# Recognizing a Mixed Polar and Nonpolar Surface on HPr

A surface that sets exposed leucines beside hydroxyls, backbone polar groups and positive charges poses a double problem: a partner must cover the hydrocarbon while replacing the hydrogen bonds that the polar groups made with water. The phosphocarrier protein HPr from Fusobacteriales presented such a site to a 94-residue minibinder. No binding measurements entered this account; every structure and effect was predicted.

Target sequence: MEVKEVIITNKNGLHTRPGNVFVNLAKTFNSKVEVENGNGKKVKGTSLLKLLSLGIKEGATVKVYTDGIDETEALEQLTQYLIKMED

Starting binder: MDELIIAVENIFDTEFKLYLDKNGIYILKAKEGEDEVTIALSEPVGKAVKLFLEKYKEGRPEEVKPKFLKEFLDEVAKKDKEKYNTFKNIFEDV

In silico complex, binder last:
């Protein structure tokens, strides 16, 4: 299991469009993906409805958890997406 | 008495169903894959959702979007913060 903390810089946060991209990217890996907001709520990273329920805004600290055969690559790609996303 | 379906629309790969339940209560259900979120709504807000979904189907949601968002999100925020986050993120992006 791997974990990394990132800070969201996207002005609109992790809203529906980038959220959907994240979910679809997470589904391409052979690892369990979870996302935790700054209040300690942890949800499946492959469920858009649950991900959006976290209310992640600009400046939020987010933890990504990956557990599986490709956990290290999954964590790197998913966290890089979160760091670089802009809309 | 069975549920009365009022509107069904797909928005960003999420299916939205507005219906009256067995007790005549407006229910909005969002479904994505195996996950779903439901919320009971007052009659005025249920009618606002109906109008928004109708305008969305017609390709003109902007005609009612600001008023709909205010009325709908004000009510949802009082009931459930997590559902508020979910619906806000989806409908603001429309």
């Amino acid at each position: 299991m791997e974990v990394k903390e990132v800070i969201i810089t996207n002005k609109n946060g992790l809203h529906t469009r980038p959220g959907n991209v994240f979910v679809n990217l997470a589904k391409t890996f052979n690892s369990k993906v979870e996302v935790e907001n700054g209040n300690g709520k942890k949800v499946k990273g492959t469920s858009l409805l649950k991900l959006l329920s976290l209310g992640i805004k600009e400046g939020a600290t987010v933890k990504v958890y990956t557990d599986g055969i490709d956990e290290t690559e999954a964590l790197e790609q998913l966290t890089q997406y979160l760091i670089k996303m802009e809309d | 008495m069975d549920e009365l379906i009022i509107a069904v629309e797909n928005i960003f790969d999420t299916e939205f169903k507005l219906y009256l339940d067995k007790n005549g209560i407006y229910i909005l259900k969002a479904k994505e894959g195996e996950d779903e979120v439901t919320i009971a709504l007052s009659e005025p807000v249920g009618k606002a959702v109906k109008l928004f979904l109708e305008k969305y189907k017609e390709g003109r949601p902007e005609e009612v979007k600001p008023k709909f968002l205010k009325e709908f999100l004000d009510e949802v925020a009082k009931k459930d913060k997590e559902k508020y986050n979910t619906f806000k993120n989806i409908f603001e992006d429309v």

Each candidate carried mutations in the binder and was compared with the incumbent, the best design up to that point.

## Glu32→Asn and Asp93→Ser

Glu32, on the binder's third strand, lay against target Leu48 and Leu49. Asp93, on its third helix, touched and hydrogen-bonded to target His15 and Thr16. Together the mutations seemed to enhance predicted affinity, and both were kept. Asn32 touched only Leu49, while Ser93 still bonded to His15 and Thr16. Shedding charges that are costly to bury may have helped, though neither mutation could be credited alone.

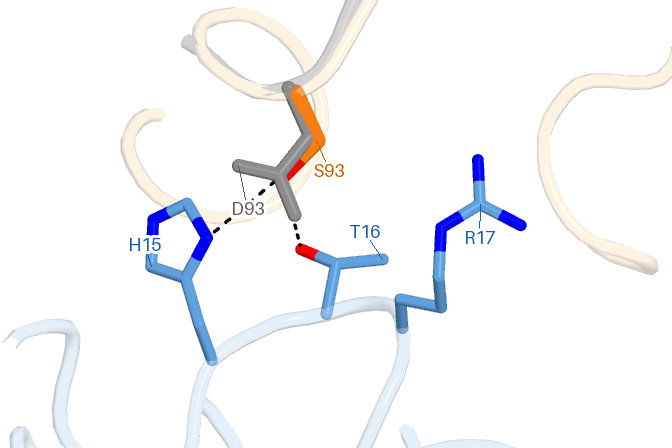
Asp93→Ser near target His15, Thr16 and Arg17, with the old side chain gray, the new one orange and the target's residues blue. In every panel, a dashed line is a polar contact in that particular model; the text counts only contacts that most of the models share.

## Asn89→Ser

Asn89, on the third helix, contacted target His15, Thr16 and Leu52 through hydrogen bonds and packing. If tested, the serine candidate was expected to come out ahead, and it became the incumbent. Ser89 added bonds to Thr16 and still touched Leu52, although binder Ser93 lost its own Thr16 bond. The shorter side chain probably placed its hydroxyl well in a confined space.

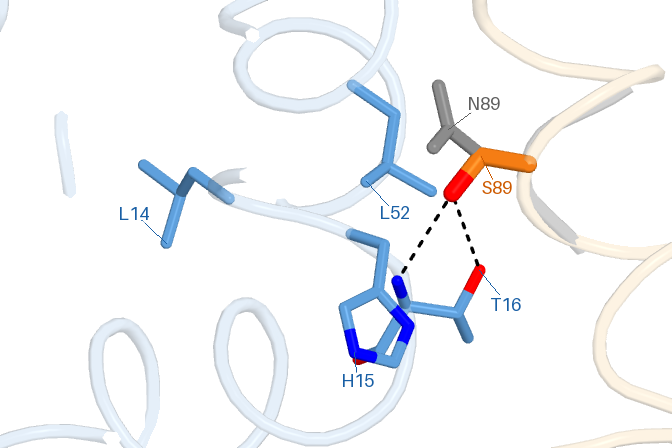
Asn89→Ser beside target Leu14, His15, Thr16 and Leu52.

## Ile6→Val

Ile6, on the first strand, had no sustained contact with HPr. Against the incumbent, valine was computed to bind better, and it was carried forward. Val6 made no steady contact either, but binder Asp35 regained a salt bridge to target Lys50 seen in the starting design. Any effect was presumably indirect; the contacts did not show how it arose.

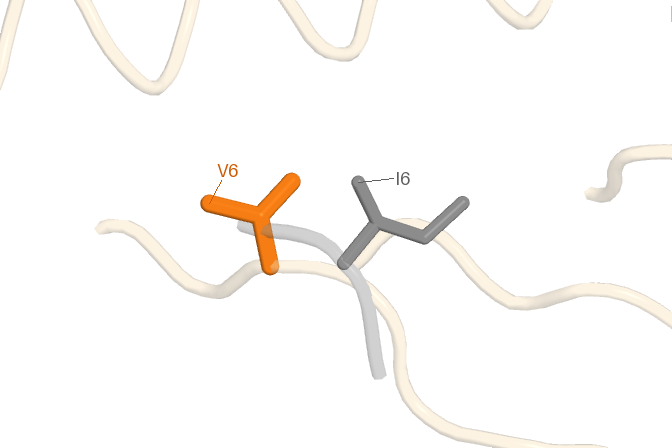
Ile6→Val, with no target residue near enough to draw.

## Asp35→Gln

Asp35, on the fourth strand, hydrogen-bonded to target Ser47 and paired with target Lys50. With glutamine, the model suggested, the binder might well hold HPr less avidly, so aspartate stayed. Gln35 kept the Ser47 bond but lost the salt bridge, which implied that the charge mattered.

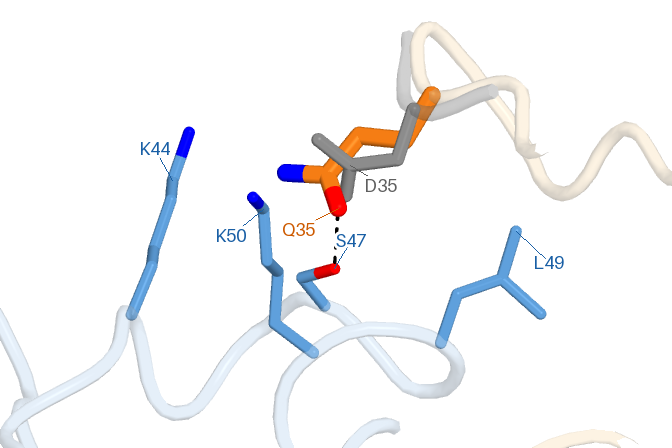
Asp35→Gln near target Lys44, Ser47, Leu49 and Lys50.

## Thr86→Ile

Thr86, on the third helix, bonded to the backbone of target Leu49 and Ser53 and rested against Leu49 and Leu52. The isoleucine candidate was predicted to keep roughly the incumbent's affinity and was not adopted. Ile86 touched all three residues without hydrogen bonding. Added nonpolar contact plausibly offset the missing hydroxyl.

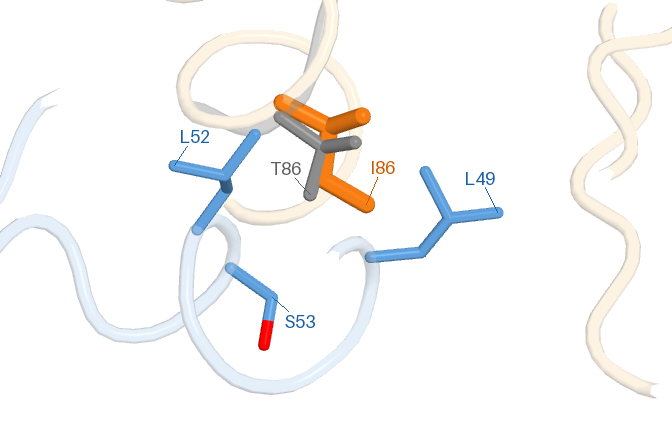
Thr86→Ile among target Leu49, Leu52 and Ser53.

## Phe12→Tyr

Phe12, in a binder loop, leaned on target Thr16 and Arg17. The predicted binding outcome was a wash, and phenylalanine remained. Tyr12 preserved both contacts, while binder Ser93 lost its bond to target His15. The shared ring apparently did the work, with no net benefit from the hydroxyl.

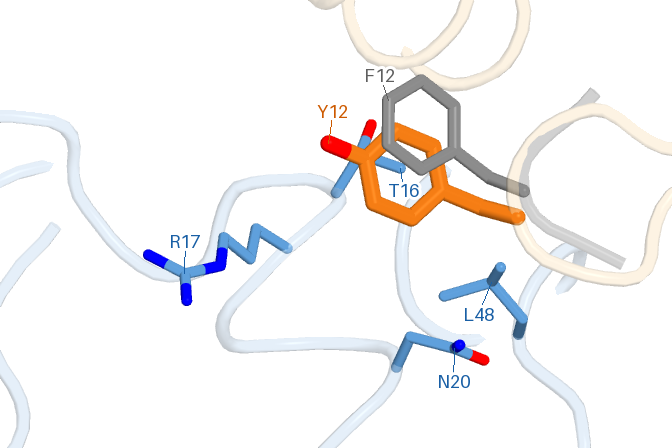
Phe12→Tyr near target Thr16, Arg17, Asn20 and Leu48.

## Glu34→Ala and Ile90→Tyr

Glu34, in a loop, had no lasting target contact. Ile90, on the third helix, touched target Leu52 and bonded through its own backbone to target Thr16. The pair seemed to diminish predicted affinity sharply and was discarded. Ala34 stayed clear of HPr. Tyr90 kept the old contacts and also pressed on Thr16, but binder Glu82, Thr86 and Ser89 each lost an interaction. The ring may have displaced the helix, although its effect was not isolated.

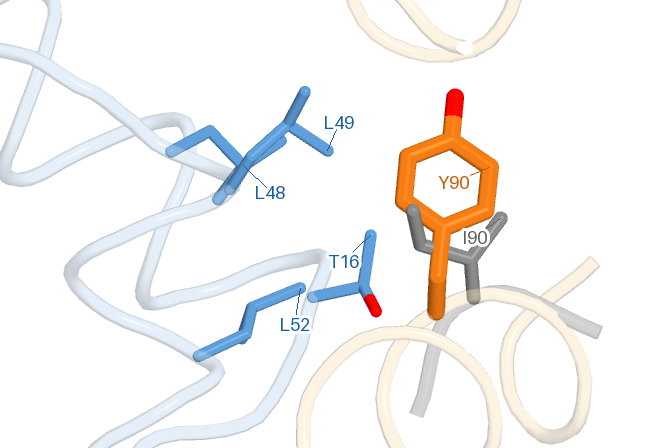
Ile90→Tyr beside target Thr16, Leu48, Leu49 and Leu52.

## Asn32→Thr and Thr86→Ile

Asn32 touched target Leu49, while Thr86 bonded to the target backbone and met Leu49 and Leu52. In a test, this candidate was expected to fall behind the incumbent, so neither mutation was retained. Thr32 still touched Leu49, and Ile86 again traded hydrogen bonds for packing. Since Thr86→Ile alone had been neutral, suspicion fell on Thr32 or the combination, though the contacts offered no clear cause.

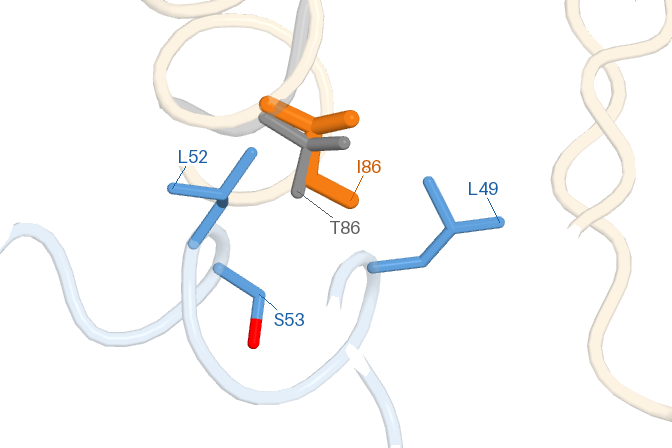
Thr86→Ile in the double mutant, with target Leu49, Leu52 and Ser53.

## Asp35→Phe

Asp35 engaged the hydroxyl of target Ser47 and the charge of target Lys50. Computed binding with phenylalanine was far worse than the incumbent's, and the candidate was dropped. No reliable bound arrangement emerged. A phenyl ring can supply neither polar interaction, which may explain why it fared worse than glutamine.

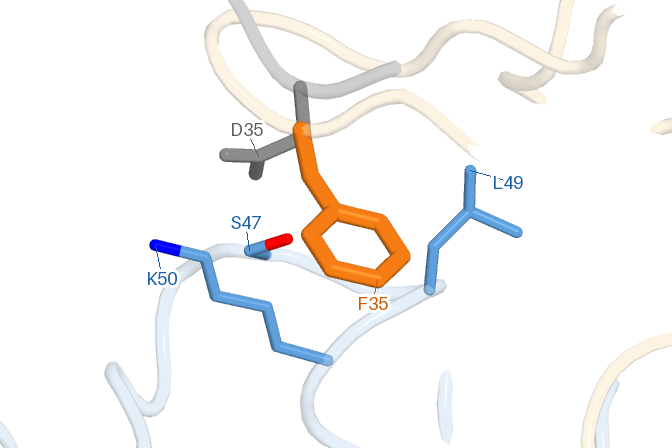
Asp35→Phe near target Ser47, Leu49 and Lys50.

## Phe12→His and Glu34→Ile

Phe12 covered target Thr16 and Arg17, whereas Glu34 made no steady contact. With both replaced, the modelled binder might well bind far less avidly, and the incumbent stood. His12 reached only Thr16, and Ile34 stayed off the target. Binder Asn32 picked up target Leu48, but the links from Asp35 to target Lys50 and from Ser93 to target His15 vanished. A smaller, more polar ring may have covered the site poorly, but Ile34 could also have contributed.

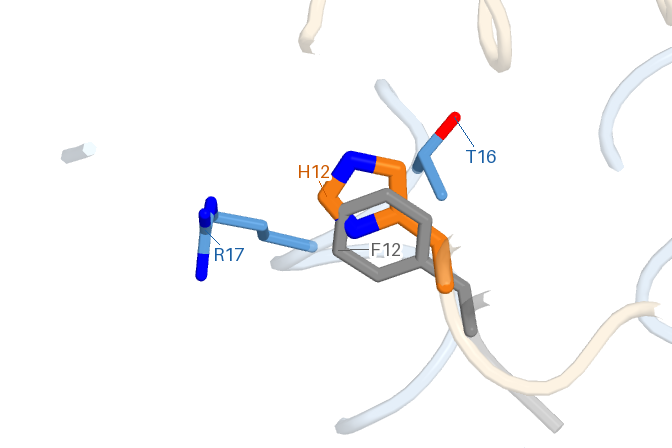
Phe12→His beside target Thr16 and Arg17.

## Thr14→Trp

Thr14, in a binder loop, only grazed target Leu48 and Leu49. The tryptophan candidate was predicted to lose much of its affinity and was set aside. It could not be placed on HPr with confidence. Although nearby leucines might suit an indole chemically, there was probably too little room.

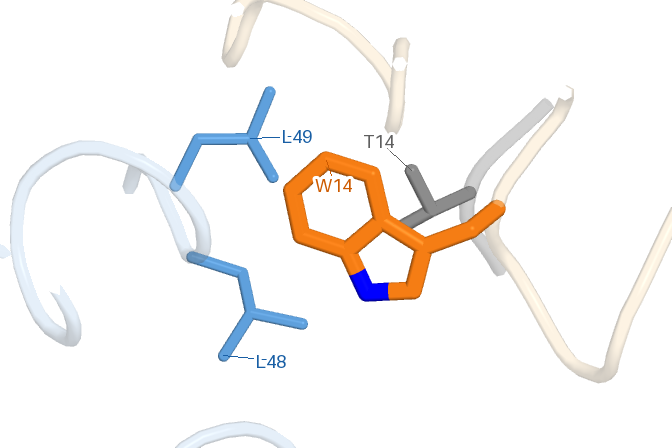
Thr14→Trp near target Leu48 and Leu49, with the candidate laid onto the earlier design's pose.

## Phe12→Lys

The ring of Phe12 lay across target Thr16 and Arg17. For lysine, the computed outcome was a large loss, so phenylalanine was retained. Lys12 touched only Thr16. Binder Asn32 and Asp35 gained some packing, but Asp35 lost its salt bridge, and Ile90 and Ser93 lost hydrogen bonds. Removing the ring and putting positive charge beside Arg17 probably unsettled the wider interface.

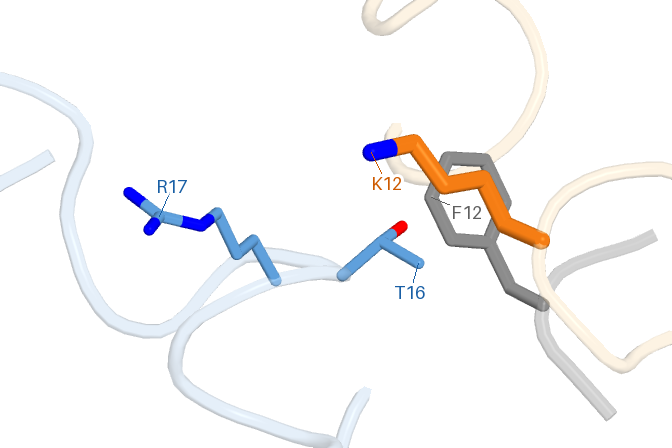
Phe12→Lys next to target Thr16 and Arg17.

## Glu82→Lys

Glu82, on the third helix, lay against target Lys41 and formed a salt bridge with it. Reversing the charge seemed to diminish predicted affinity, and glutamate stayed. Lys82 left Lys41 and merely brushed target Ser53, consistent with attraction giving way to repulsion.

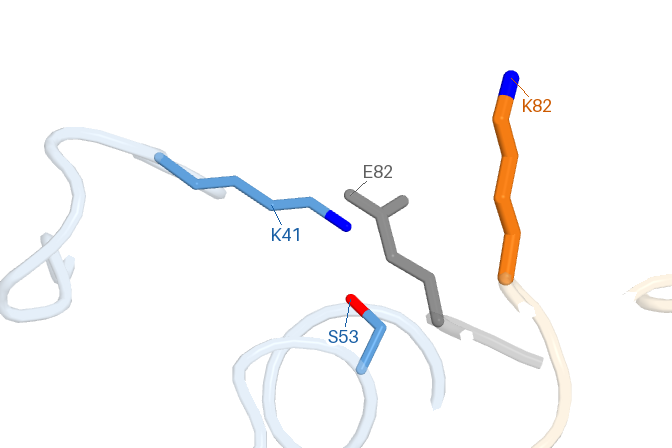
Glu82→Lys with target Lys41 and Ser53.

## Ser89→Tyr

In the incumbent, Ser89 hydrogen-bonded to target His15 and Thr16 and touched Leu52. If tested, the tyrosine candidate was expected to trail far behind, and it was not kept. Tyr89 reached target Gly55 and bonded to the backbone of target Ile56, but of the former hydrogen bonds only the one from its backbone to Thr16 survived. Binder Ser93 also let go of His15. As with asparagine, extra size seemed to compromise the close polar fit.

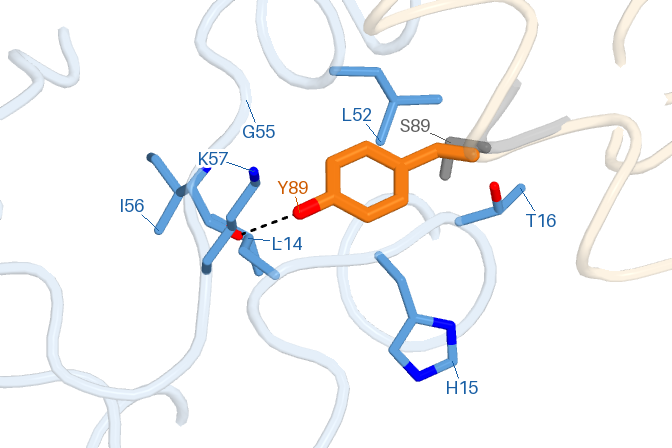
Ser89→Tyr among target Leu14, His15, Thr16, Leu52, Gly55, Ile56 and Lys57.

## Glu92→Lys

Glu92, on the third helix, made only glancing contact with target His15. Relative to the incumbent, lysine was computed to bind worse and was passed over. Lys92 had no steady contact, and neighboring Ser93 lost its His15 bond. Positive charge may have been unwelcome near this basic surface, though direct evidence was thin.

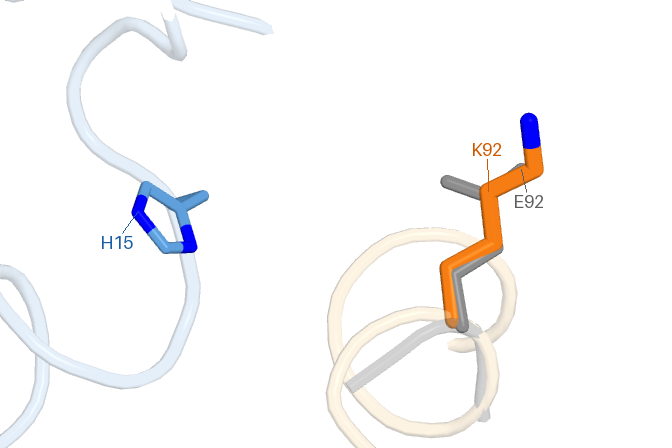
Glu92→Lys near target His15.

## Ser93→Asn

Ser93 bonded to target His15, touched Thr16 and linked through its own backbone to Arg17. With asparagine, the prediction ran, the binder might well grip HPr much less avidly, so serine remained. Asn93 scarcely reached any of the three. The larger amide probably could not reproduce the hydroxyl's short-range geometry.

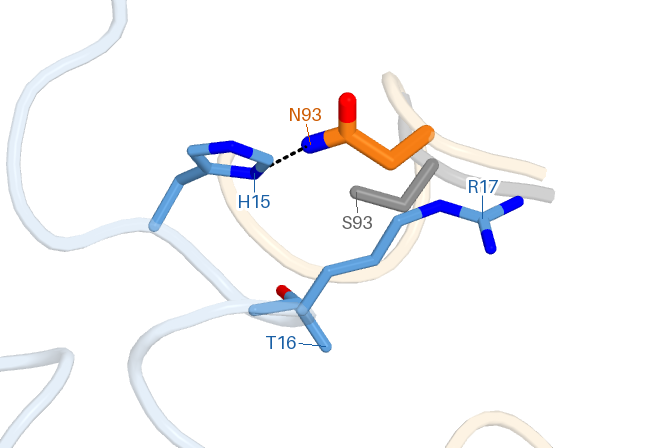
Ser93→Asn beside target His15, Thr16 and Arg17.

## What the site asked of a binder

The best design carried Ile6→Val, Glu32→Asn, Asn89→Ser and Asp93→Ser. It was predicted to bind far better than the starting binder, through a confidently modelled interface.

Final binder: MDELIVAVENIFDTEFKLYLDKNGIYILKAKNGEDEVTIALSEPVGKAVKLFLEKYKEGRPEEVKPKFLKEFLDEVAKKDKEKYNTFKSIFESV

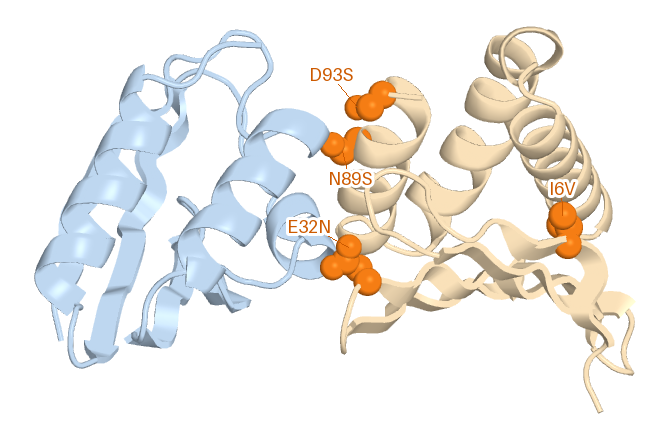
The final complex, with the target pale blue, the binder pale orange and the side chains that differ from the start as orange spheres.

The predictions favored small hydroxyl side chains at binder positions 89 and 93, against target His15 and Thr16. They favored carboxylates at 35 and 82, opposite target Lys50 and Lys41, and phenylalanine or tyrosine at 12, over target Thr16 and Arg17. Binder Asn32, Val37, Thr86 and Ile90 covered target Leu49 and Leu52, with isoleucine an even trade at 86. Binder Asp13 and Asn85, never varied, bonded to target Asn20 and the Ser53 backbone, respectively. Away from the interface, valine was preferred at 6.

The predictions disfavored lysine at binder positions 12, 82 and 92, asparagine at 93, and bulky rings at 14, 35, 89 and possibly 90. On this surface they rewarded compact, well-placed polar groups and complementary charge over added bulk.